Nanobody mutations against a Staphylococcus DUF1413 domain-containing protein

Target sequence: MIKLNQVIKEALKKKTGDRFEIKELFNSDDWEKETPQHRKDLGKEFVDYVENSKDFNLIYRKSDNHKVYERL

Starting nanobody, numbered sequentially along the chain: QVQLQESGGGLVQAGGSLRLSCAASGNVSSIRQRGWYRQAPGKEREFVAAINNNGKIKYADSVKGRFTISRDNAKNTVYLQMNSLKPEDTAVYYCASSKFEYWGQGTQVTVSS

Predicted structure:
């Protein structure tokens, strides 16, 4: 099960200016094995982390509510 | 419910300065971060700067050293001081809450050469 600290670790590997969604940080097979509720929970946790972080910012909220972040 | 209103935009020569304001009204205690974003015609939205309720500040690399974000809690207003302006800073500047629940209508900044 993917955890918030793994999301942060992978996101920190992005270069300044890179844009990403959480799902792009993991192998698609591993991401798709997570339940929909767990993926939603990770999204909630990560956006809250980003609000208190200097490393990232939310740049878009897509029409399907998926969030696009930017590495700062 | 929260309303955000930007002001302070205008036309300025390159090298000049402007100060933008983002006034919040309504249930302002519900906002944990306000940020500045900008969009020029034909370009994607860019992050500029943000400040949260704990005073943590972040900037896009393109504005570091030139722009300063600050907050006046008594006025429920966030400011963006823009110095050493360049033509590439020309855009509509928007104030938004951290999860994009609330947006202002935007204020135009035009930097002439």
């Amino acid at each position: 099960m993917i955890k918030l600290n793994q999301v942060i670790k992978e996101a920190l590997k992005k270069k300044t200016g890179d844009r990403f969604e959480i799902k792009e940080l993991f192998n698609s097979d591993d991401w798709e094995k997570e339940t929909p509720q767990h993926r939603k929970d990770l999204g909630k946790e990560f956006v809250d982390y980003v609000e208190n972080s200097k490393d990232f910012n939310l740049i878009y909220r897509k029409s399907d509510n998926h969030k696009v972040y930017e590495r700062l | 419910q929260v309303q955000l209103q930007e002001s302070g935009g205008g036309l300025v020569q390159a090298g000049g300065s402007l100060r933008l304001s983002c006034a919040a009204s309504g249930n302002v205690s519900s906002i944990r971060q306000r940020g500045w974003y900008r969009q020029a015609p034909g370009k994607e939205r860019e992050f500029v700067a943000a400040i949260n309720n704990n005073g943590k500040i972040k900037y896009a690399d393109s504005v570091k050293g030139r722009f300063t974000i600050s907050r006046d809690n008594a006025k429920n207003t966030v400011y963006l001081q823009m110095n050493s302006l360049k033509p590439e800073d020309t855009a509509v500047y928007y104030c938004a809450s951290s999860k994009f629940e609330y947006w202002g209508q935007g204020t135009q900044v035009t930097v002439s050469s």

All structures and binding changes here are a computational model's predictions, and none comes from an experiment.

1. What happens when the nanobody's lysine 58 changes to isoleucine, serine 98 to threonine and lysine 99 to histidine? In the starting design, the first parent sequence, Lys58 hydrogen-bonds to the target's Asn57 and the backbone of Val50, Ser53 and Phe56. Ser98 hydrogen-bonds to target Glu51, and Lys99 forms a salt bridge with target Asp48. Prediction: The candidate is far less likely to bind, by the model, and is set aside. It cannot be placed reliably on the target. Isoleucine cannot supply lysine's hydrogen bonds, a plausible cost, though all three mutations may contribute.

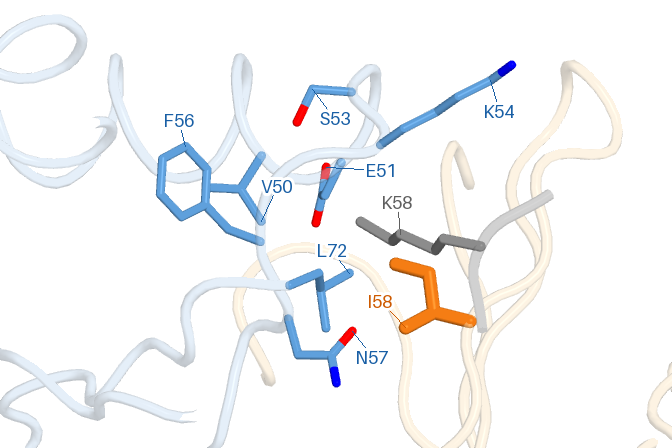
Lysine 58 to isoleucine, with the old side chain gray, the new one orange and target residues, including Val50, Ser53, Phe56 and Asn57, blue. These views use one predicted model apiece and draw its polar contacts as dashes; the discussion ignores those that don't recur across predictions.

2. What does lysine 99 to asparagine do alone? Besides pairing with target Asp48, this CDR3 lysine rests against Val47 and hydrogen-bonds through its backbone to Arg61. Prediction: The mutation is expected to reduce affinity, so the parent sequence stays. The binding position is uncertain. A short, neutral side chain gives up the salt bridge, which probably matters in this setting.

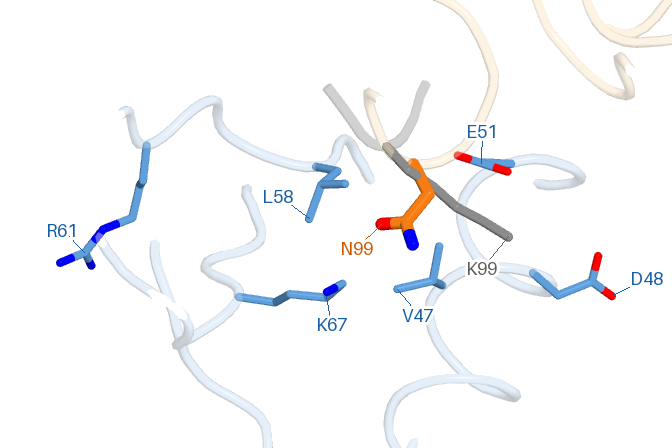
Lysine 99 to asparagine, near target Val47, Asp48, Glu51 and Arg61.

3. How does glutamate 101 to alanine fare? This CDR3 residue has no consistent contact with the target. Prediction: By the model, the candidate is less likely to bind, and it is dropped. No dependable complex emerges, and direct contacts do not explain the loss.

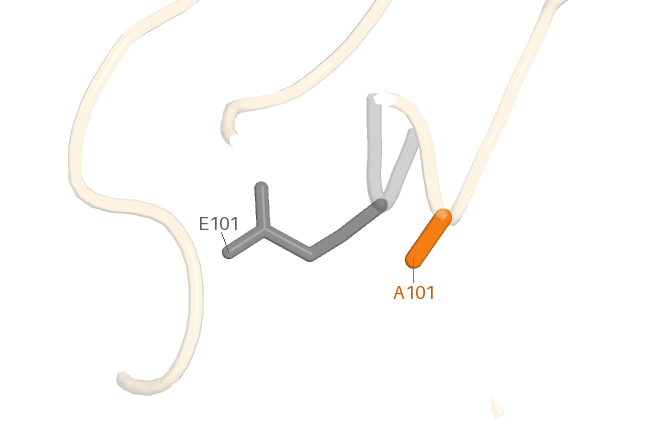
Glutamate 101 to alanine, with no target residue near enough to draw.

4. What follows from lysine 58 to proline with phenylalanine 100 to leucine? Lys58 donates hydrogen bonds to the target's backbone and Asn57, while Phe100 lies against the target strand at Leu58, Ile59 and Tyr60. Prediction: The pair is expected to reduce affinity and is not kept. Its placement is unresolved. Proline removes the lysine's amino group and may distort the nanobody's backbone, but the two mutations cannot be separated here.

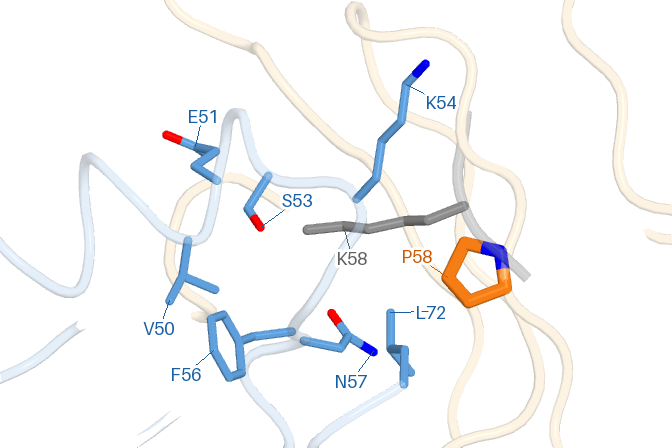
Lysine 58 to proline, beside target Val50, Ser53, Phe56 and Asn57.

5. What about isoleucine 57 to phenylalanine, lysine 99 to isoleucine and phenylalanine 100 to isoleucine? Ile57 only grazes target Lys54, Lys99 pairs with target Asp48, and Phe100 covers target Leu58 through Tyr60. Prediction: Binding is less likely, by the model, leaving the parent sequence unchanged. There is no trustworthy arrangement to inspect. The lost charge could be responsible, as could two neighboring side chains that branch close to the CDR3 backbone.

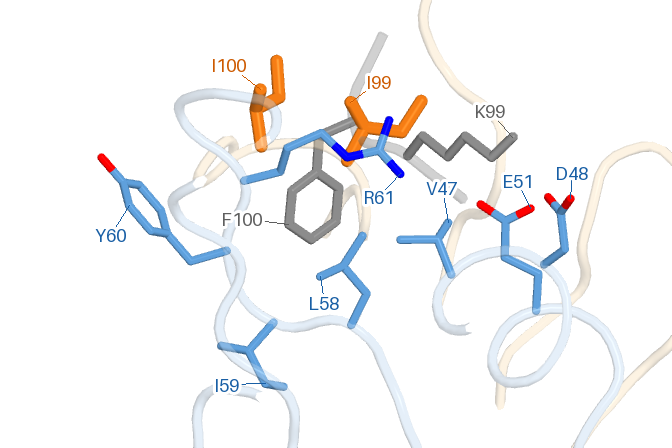
Lysine 99 and phenylalanine 100 each to isoleucine, near target Val47, Asp48 and Leu58 through Arg61.

6. What is the effect of lysine 56 to histidine? This CDR2 lysine hydrogen-bonds to the backbone of target Asn52 and lies along Asn52, Ser53 and Lys54. Prediction: The change is expected to reduce affinity and is discarded. The model finds no convincing fit. Histidine is shorter, stiffer and mostly uncharged, so it may fail to reach the backbone oxygen at the end of the target's helix.

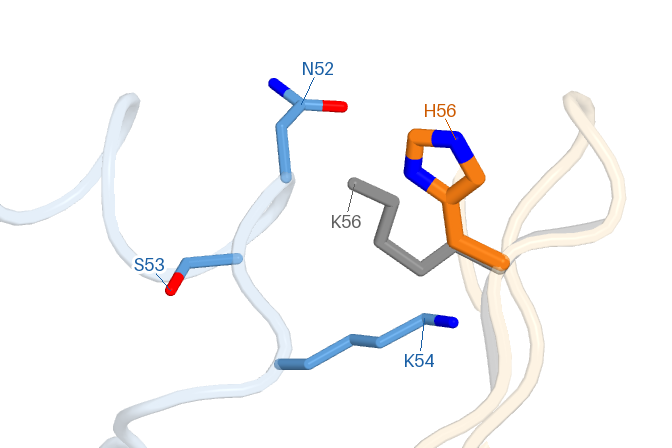
Lysine 56 to histidine, beside target Asn52, Ser53 and Lys54.

7. How does the design respond to glutamine 33 to tyrosine? Gln33, in CDR1, makes only light contact with target Glu51 and Asn57. Prediction: This candidate is much less likely to bind, by the model, and the parent sequence remains. Its position on the target is unclear. A bulky, rigid ring may not fit where a flexible amide does.

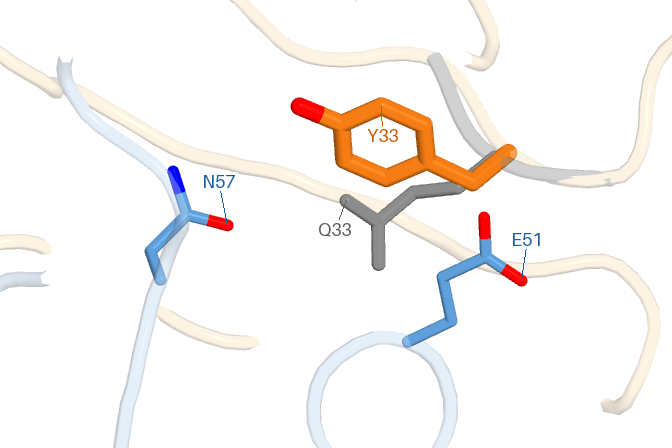
Glutamine 33 to tyrosine, overlaid on the parent's pose near target Glu51 and Asn57.

8. What happens with arginine 32 to asparagine and serine 98 to asparagine? Arg32 forms salt bridges with target Asp48 and Glu51, and Ser98 hydrogen-bonds to that same glutamate. Prediction: Together they are expected to reduce affinity sharply, and the candidate is dropped. No reliable complex is found. Altering two partners of Glu51 at once may unsettle this patch, although neither mutation can be blamed individually.

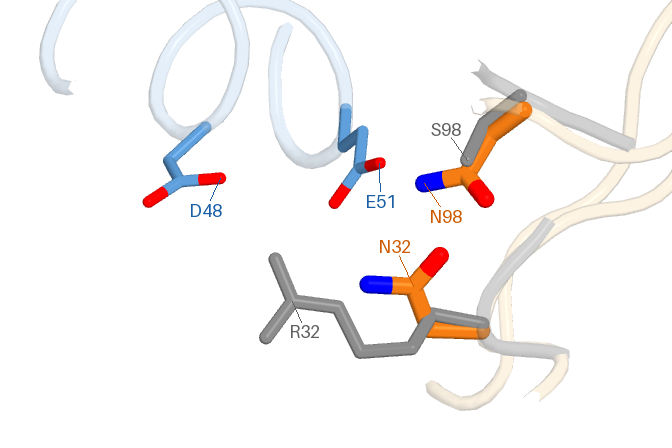
Arginine 32 and serine 98 each to asparagine, overlaid on the parent's pose by target Asp48 and Glu51.

9. What comes of alanine 50 to serine with asparagine 54 to leucine? In CDR2, Ala50 has no lasting target contact and Asn54 just brushes target Asn52. Prediction: The model makes this candidate less likely to bind, so it is not retained. Its binding position is doubtful, and the sparse original contacts offer no explanation.

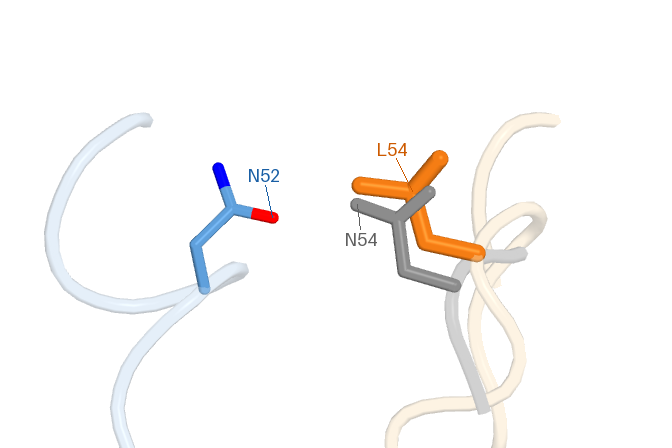
Asparagine 54 to leucine, near target Asn52.

10. How do serine 98 to threonine and phenylalanine 100 to valine fare together? Ser98 touches and hydrogen-bonds to target Glu51, while Phe100 sits on the target strand. Prediction: These mutations are expected to reduce affinity, and the parent sequence stands. The complex is poorly defined. Valine may be too short to cover the strand, or threonine's extra methyl group may crowd the loop.

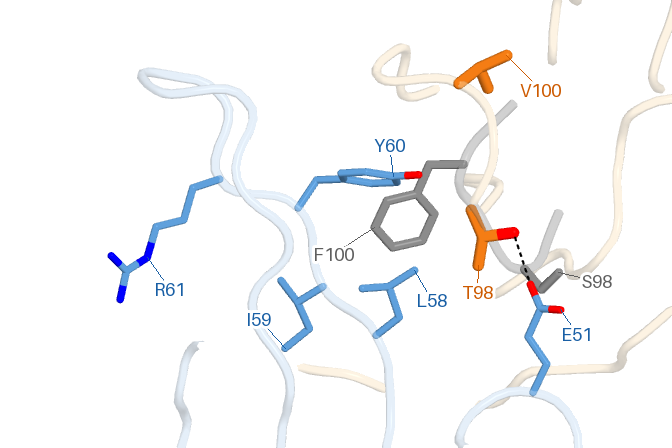
Serine 98 to threonine and phenylalanine 100 to valine, by target Glu51 and Leu58 through Arg61.

11. What about isoleucine 57 to leucine, lysine 99 to asparagine and phenylalanine 100 to leucine? The original residues respectively graze target Lys54, pair with Asp48 and cover Leu58 through Tyr60. Prediction: Affinity is expected to stay about the same, and the parent sequence is kept. Leu57 still only skims target Lys54. Asn99 retains the backbone hydrogen bond to target Arg61 but loses Val47 and Asp48, and Ser98 no longer rests against Glu51. Leu100 contacts the same strand residues and adds Arg61. Since asparagine 99 alone is unfavorable, one or both leucines appear to compensate.

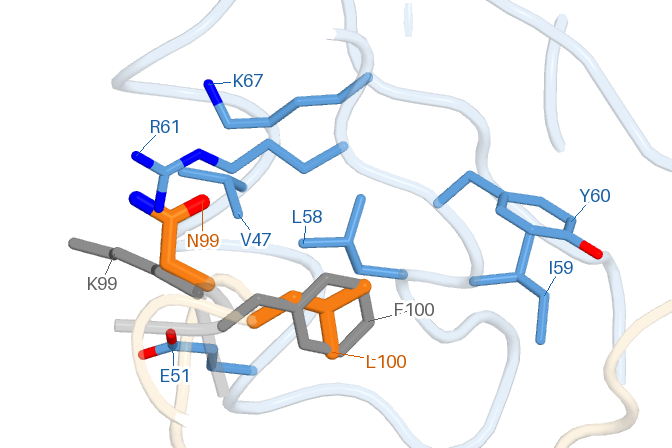
Phenylalanine 100 to leucine and lysine 99 to asparagine, near target Val47, Glu51 and Leu58 through Arg61.

12. What results from arginine 32 to asparagine, isoleucine 57 to threonine and phenylalanine 100 to leucine? Arg32 pairs with target Asp48 and Glu51, Ile57 brushes Lys54, and Phe100 lies on the strand. Prediction: The combination is expected to enhance affinity and becomes the parent sequence. Asn32 only lightly touches target Glu51 and Asn52, Thr57 still grazes Lys54, and Leu100 spans Leu58 through Arg61. Around target Glu51, Gln33 moves into contact and Lys99 gains a backbone hydrogen bond, while Ser98 loses its close contact. This rearrangement and leucine's fit may outweigh the lost salt bridges, but no single mutation can take the credit.

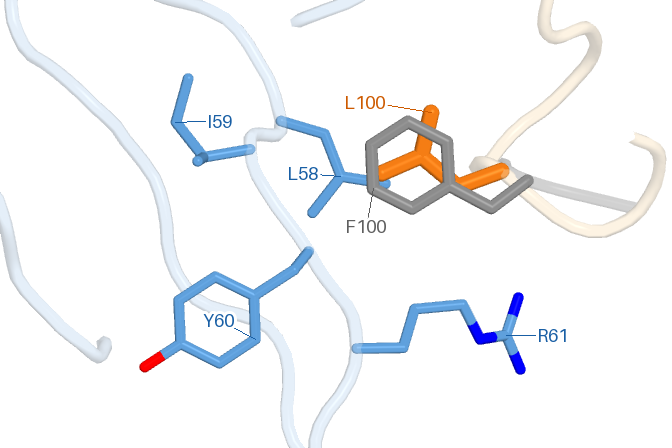
Phenylalanine 100 to leucine, against target Leu58, Ile59, Tyr60 and Arg61.

13. What happens with glutamine 33 to glycine, serine 98 to alanine and leucine 100 to tyrosine? Gln33 now rests on target Glu51 and hydrogen-bonds to Asn57, Ser98 just reaches Glu51, and Leu100 covers the strand. Prediction: By the model, binding is far less likely, and all three are discarded. The candidate has no credible placement. Glycine removes the glutamine's contacts and tyrosine adds bulk at the strand, either of which could be costly.

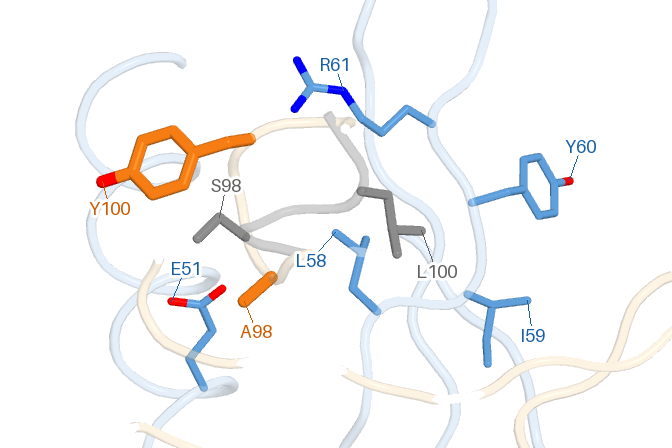
Leucine 100 to tyrosine and serine 98 to alanine, overlaid on the parent's pose near target Glu51 and Leu58 through Arg61.

14. What does asparagine 54 to threonine do? Asn54 makes only a glancing contact with target Asn52. Prediction: This mutation is expected to enhance affinity and joins the parent sequence. Thr54 has no persistent target contact, so the interface does not explain the gain. An effect on the shape of CDR2 is possible.

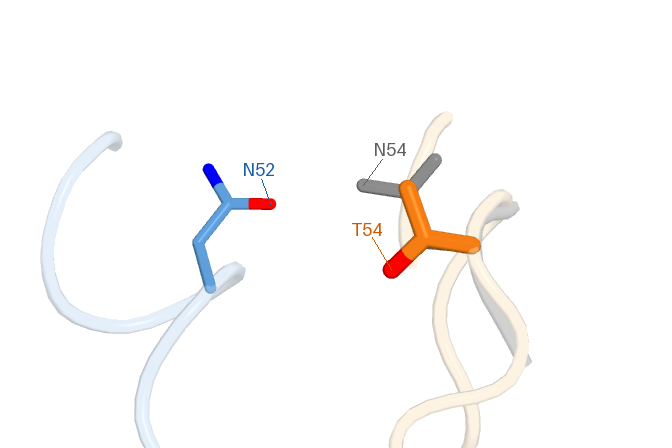
Asparagine 54 to threonine, near target Asn52.

15. What is the effect of leucine 100 to tyrosine alone? Leu100 nestles against target Leu58, Ile59, Tyr60 and Arg61. Prediction: A large reduction in affinity is expected, so leucine stays. The model cannot settle on a complex. Phenylalanine fits here in the starting design, which suggests that tyrosine's extra length or polar hydroxyl is the problem, more than its ring. This mutation could also account for much of candidate 13's loss.

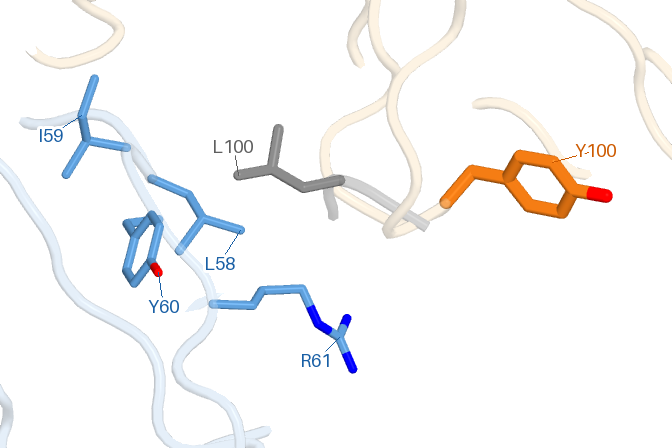
Leucine 100 to tyrosine, overlaid on the parent's pose against target Leu58 through Arg61.

16. How do asparagine 52 to leucine and lysine 99 to proline fare? The nanobody's Asn52 hydrogen-bonds to the target's Asn52 and Glu51 backbone. Lys99 now forms salt bridges with target Asp48 and Glu51, and backbone hydrogen bonds with Glu51 and Arg61. Prediction: The candidate is much less likely to bind, by the model, and is set aside. Its orientation is uncertain. Leucine has no polar side chain, and proline lacks both the charge and a backbone NH, so polar contacts are probably lost at both sites.

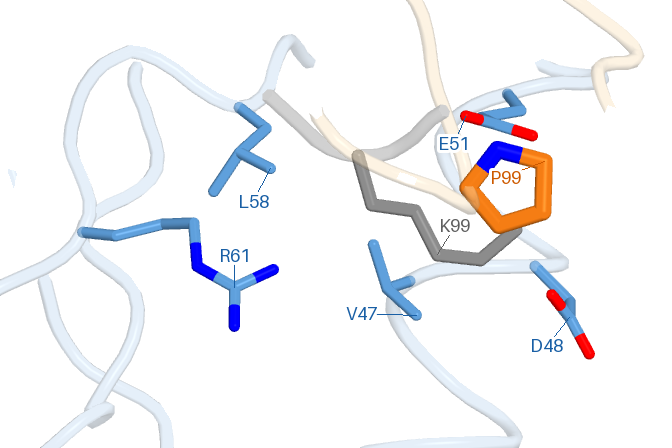
Lysine 99 to proline, overlaid on the parent's pose near target Val47, Asp48, Glu51 and Arg61.

17. What follows from arginine 34 to threonine with serine 98 to asparagine? Arg34 has no regular target contact, and Ser98 only grazes target Glu51. Prediction: The pair is expected to enhance affinity greatly and is carried forward. Thr34 also makes no regular contact, and Asn98 lightly touches target Arg61. Framework Arg45 gains contact with target Tyr60, while Lys99 loses its backbone hydrogen bond to Glu51. These small shifts do not explain so large a gain, and the two mutations' shares are unknown. Both asparagines of candidate 8 are now present, so their effect seems to depend on the surrounding sequence.

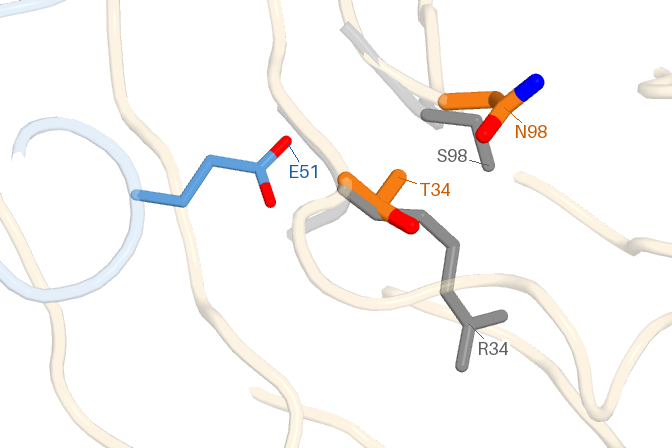
Serine 98 to asparagine and arginine 34 to threonine, with target Glu51.

Candidate 17 is the best overall, carrying Asn32, Thr34, Thr54, Thr57, Asn98 and Leu100. By the model it is far more likely to bind than the starting nanobody, though confidence in its interface is only moderate.

Final sequence: QVQLQESGGGLVQAGGSLRLSCAASGNVSSINQTGWYRQAPGKEREFVAAINNTGKTKYADSVKGRFTISRDNAKNTVYLQMNSLKPEDTAVYYCASNKLEYWGQGTQVTVSS

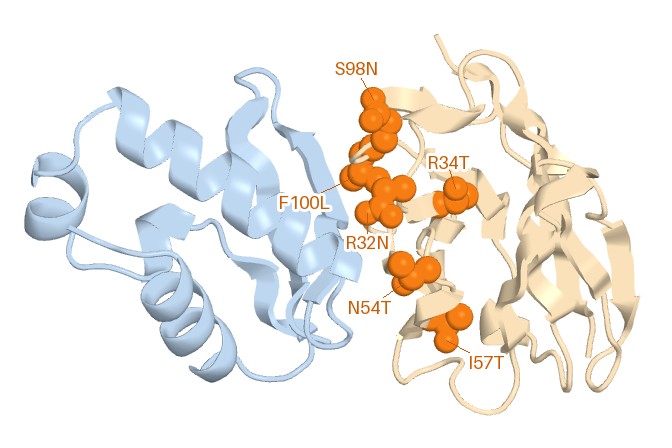
The final complex, with the target pale blue, the nanobody pale orange and side chains that differ from the start as orange spheres.

The predictions favor a binder that engages both the target's acidic helix and its neighboring strand. At the helix, binder Lys99 pairs a long, positive side chain with Asp48 and Glu51, while the amides of binder Asn32, Gln33 and Asn52 make polar contacts around Glu51, Asn52 and Asn57. Binder Lys56 and Lys58 donate hydrogen bonds to the target's backbone where the helix ends and the strand begins.

Along the strand, the predictions favor a hydrophobic side chain at binder position 100, with leucine in the best design, against target Leu58 through Tyr60. The nanobody's framework contributes too, though it is never varied: Tyr37, Arg45 and Phe47 meet target Asn57 through Tyr60 and Leu72, and Glu44 pairs with target Arg19. Away from the main contacts, threonine is favored at binder position 54, as is the pairing of Thr34 with Asn98.

The clearest changes to avoid in the binder, according to the model, are tyrosine at 33 or 100, histidine at 56, alanine at 101 and asparagine at 99 on its own. Every candidate that replaces Lys58 also fares worse, though always alongside other mutations.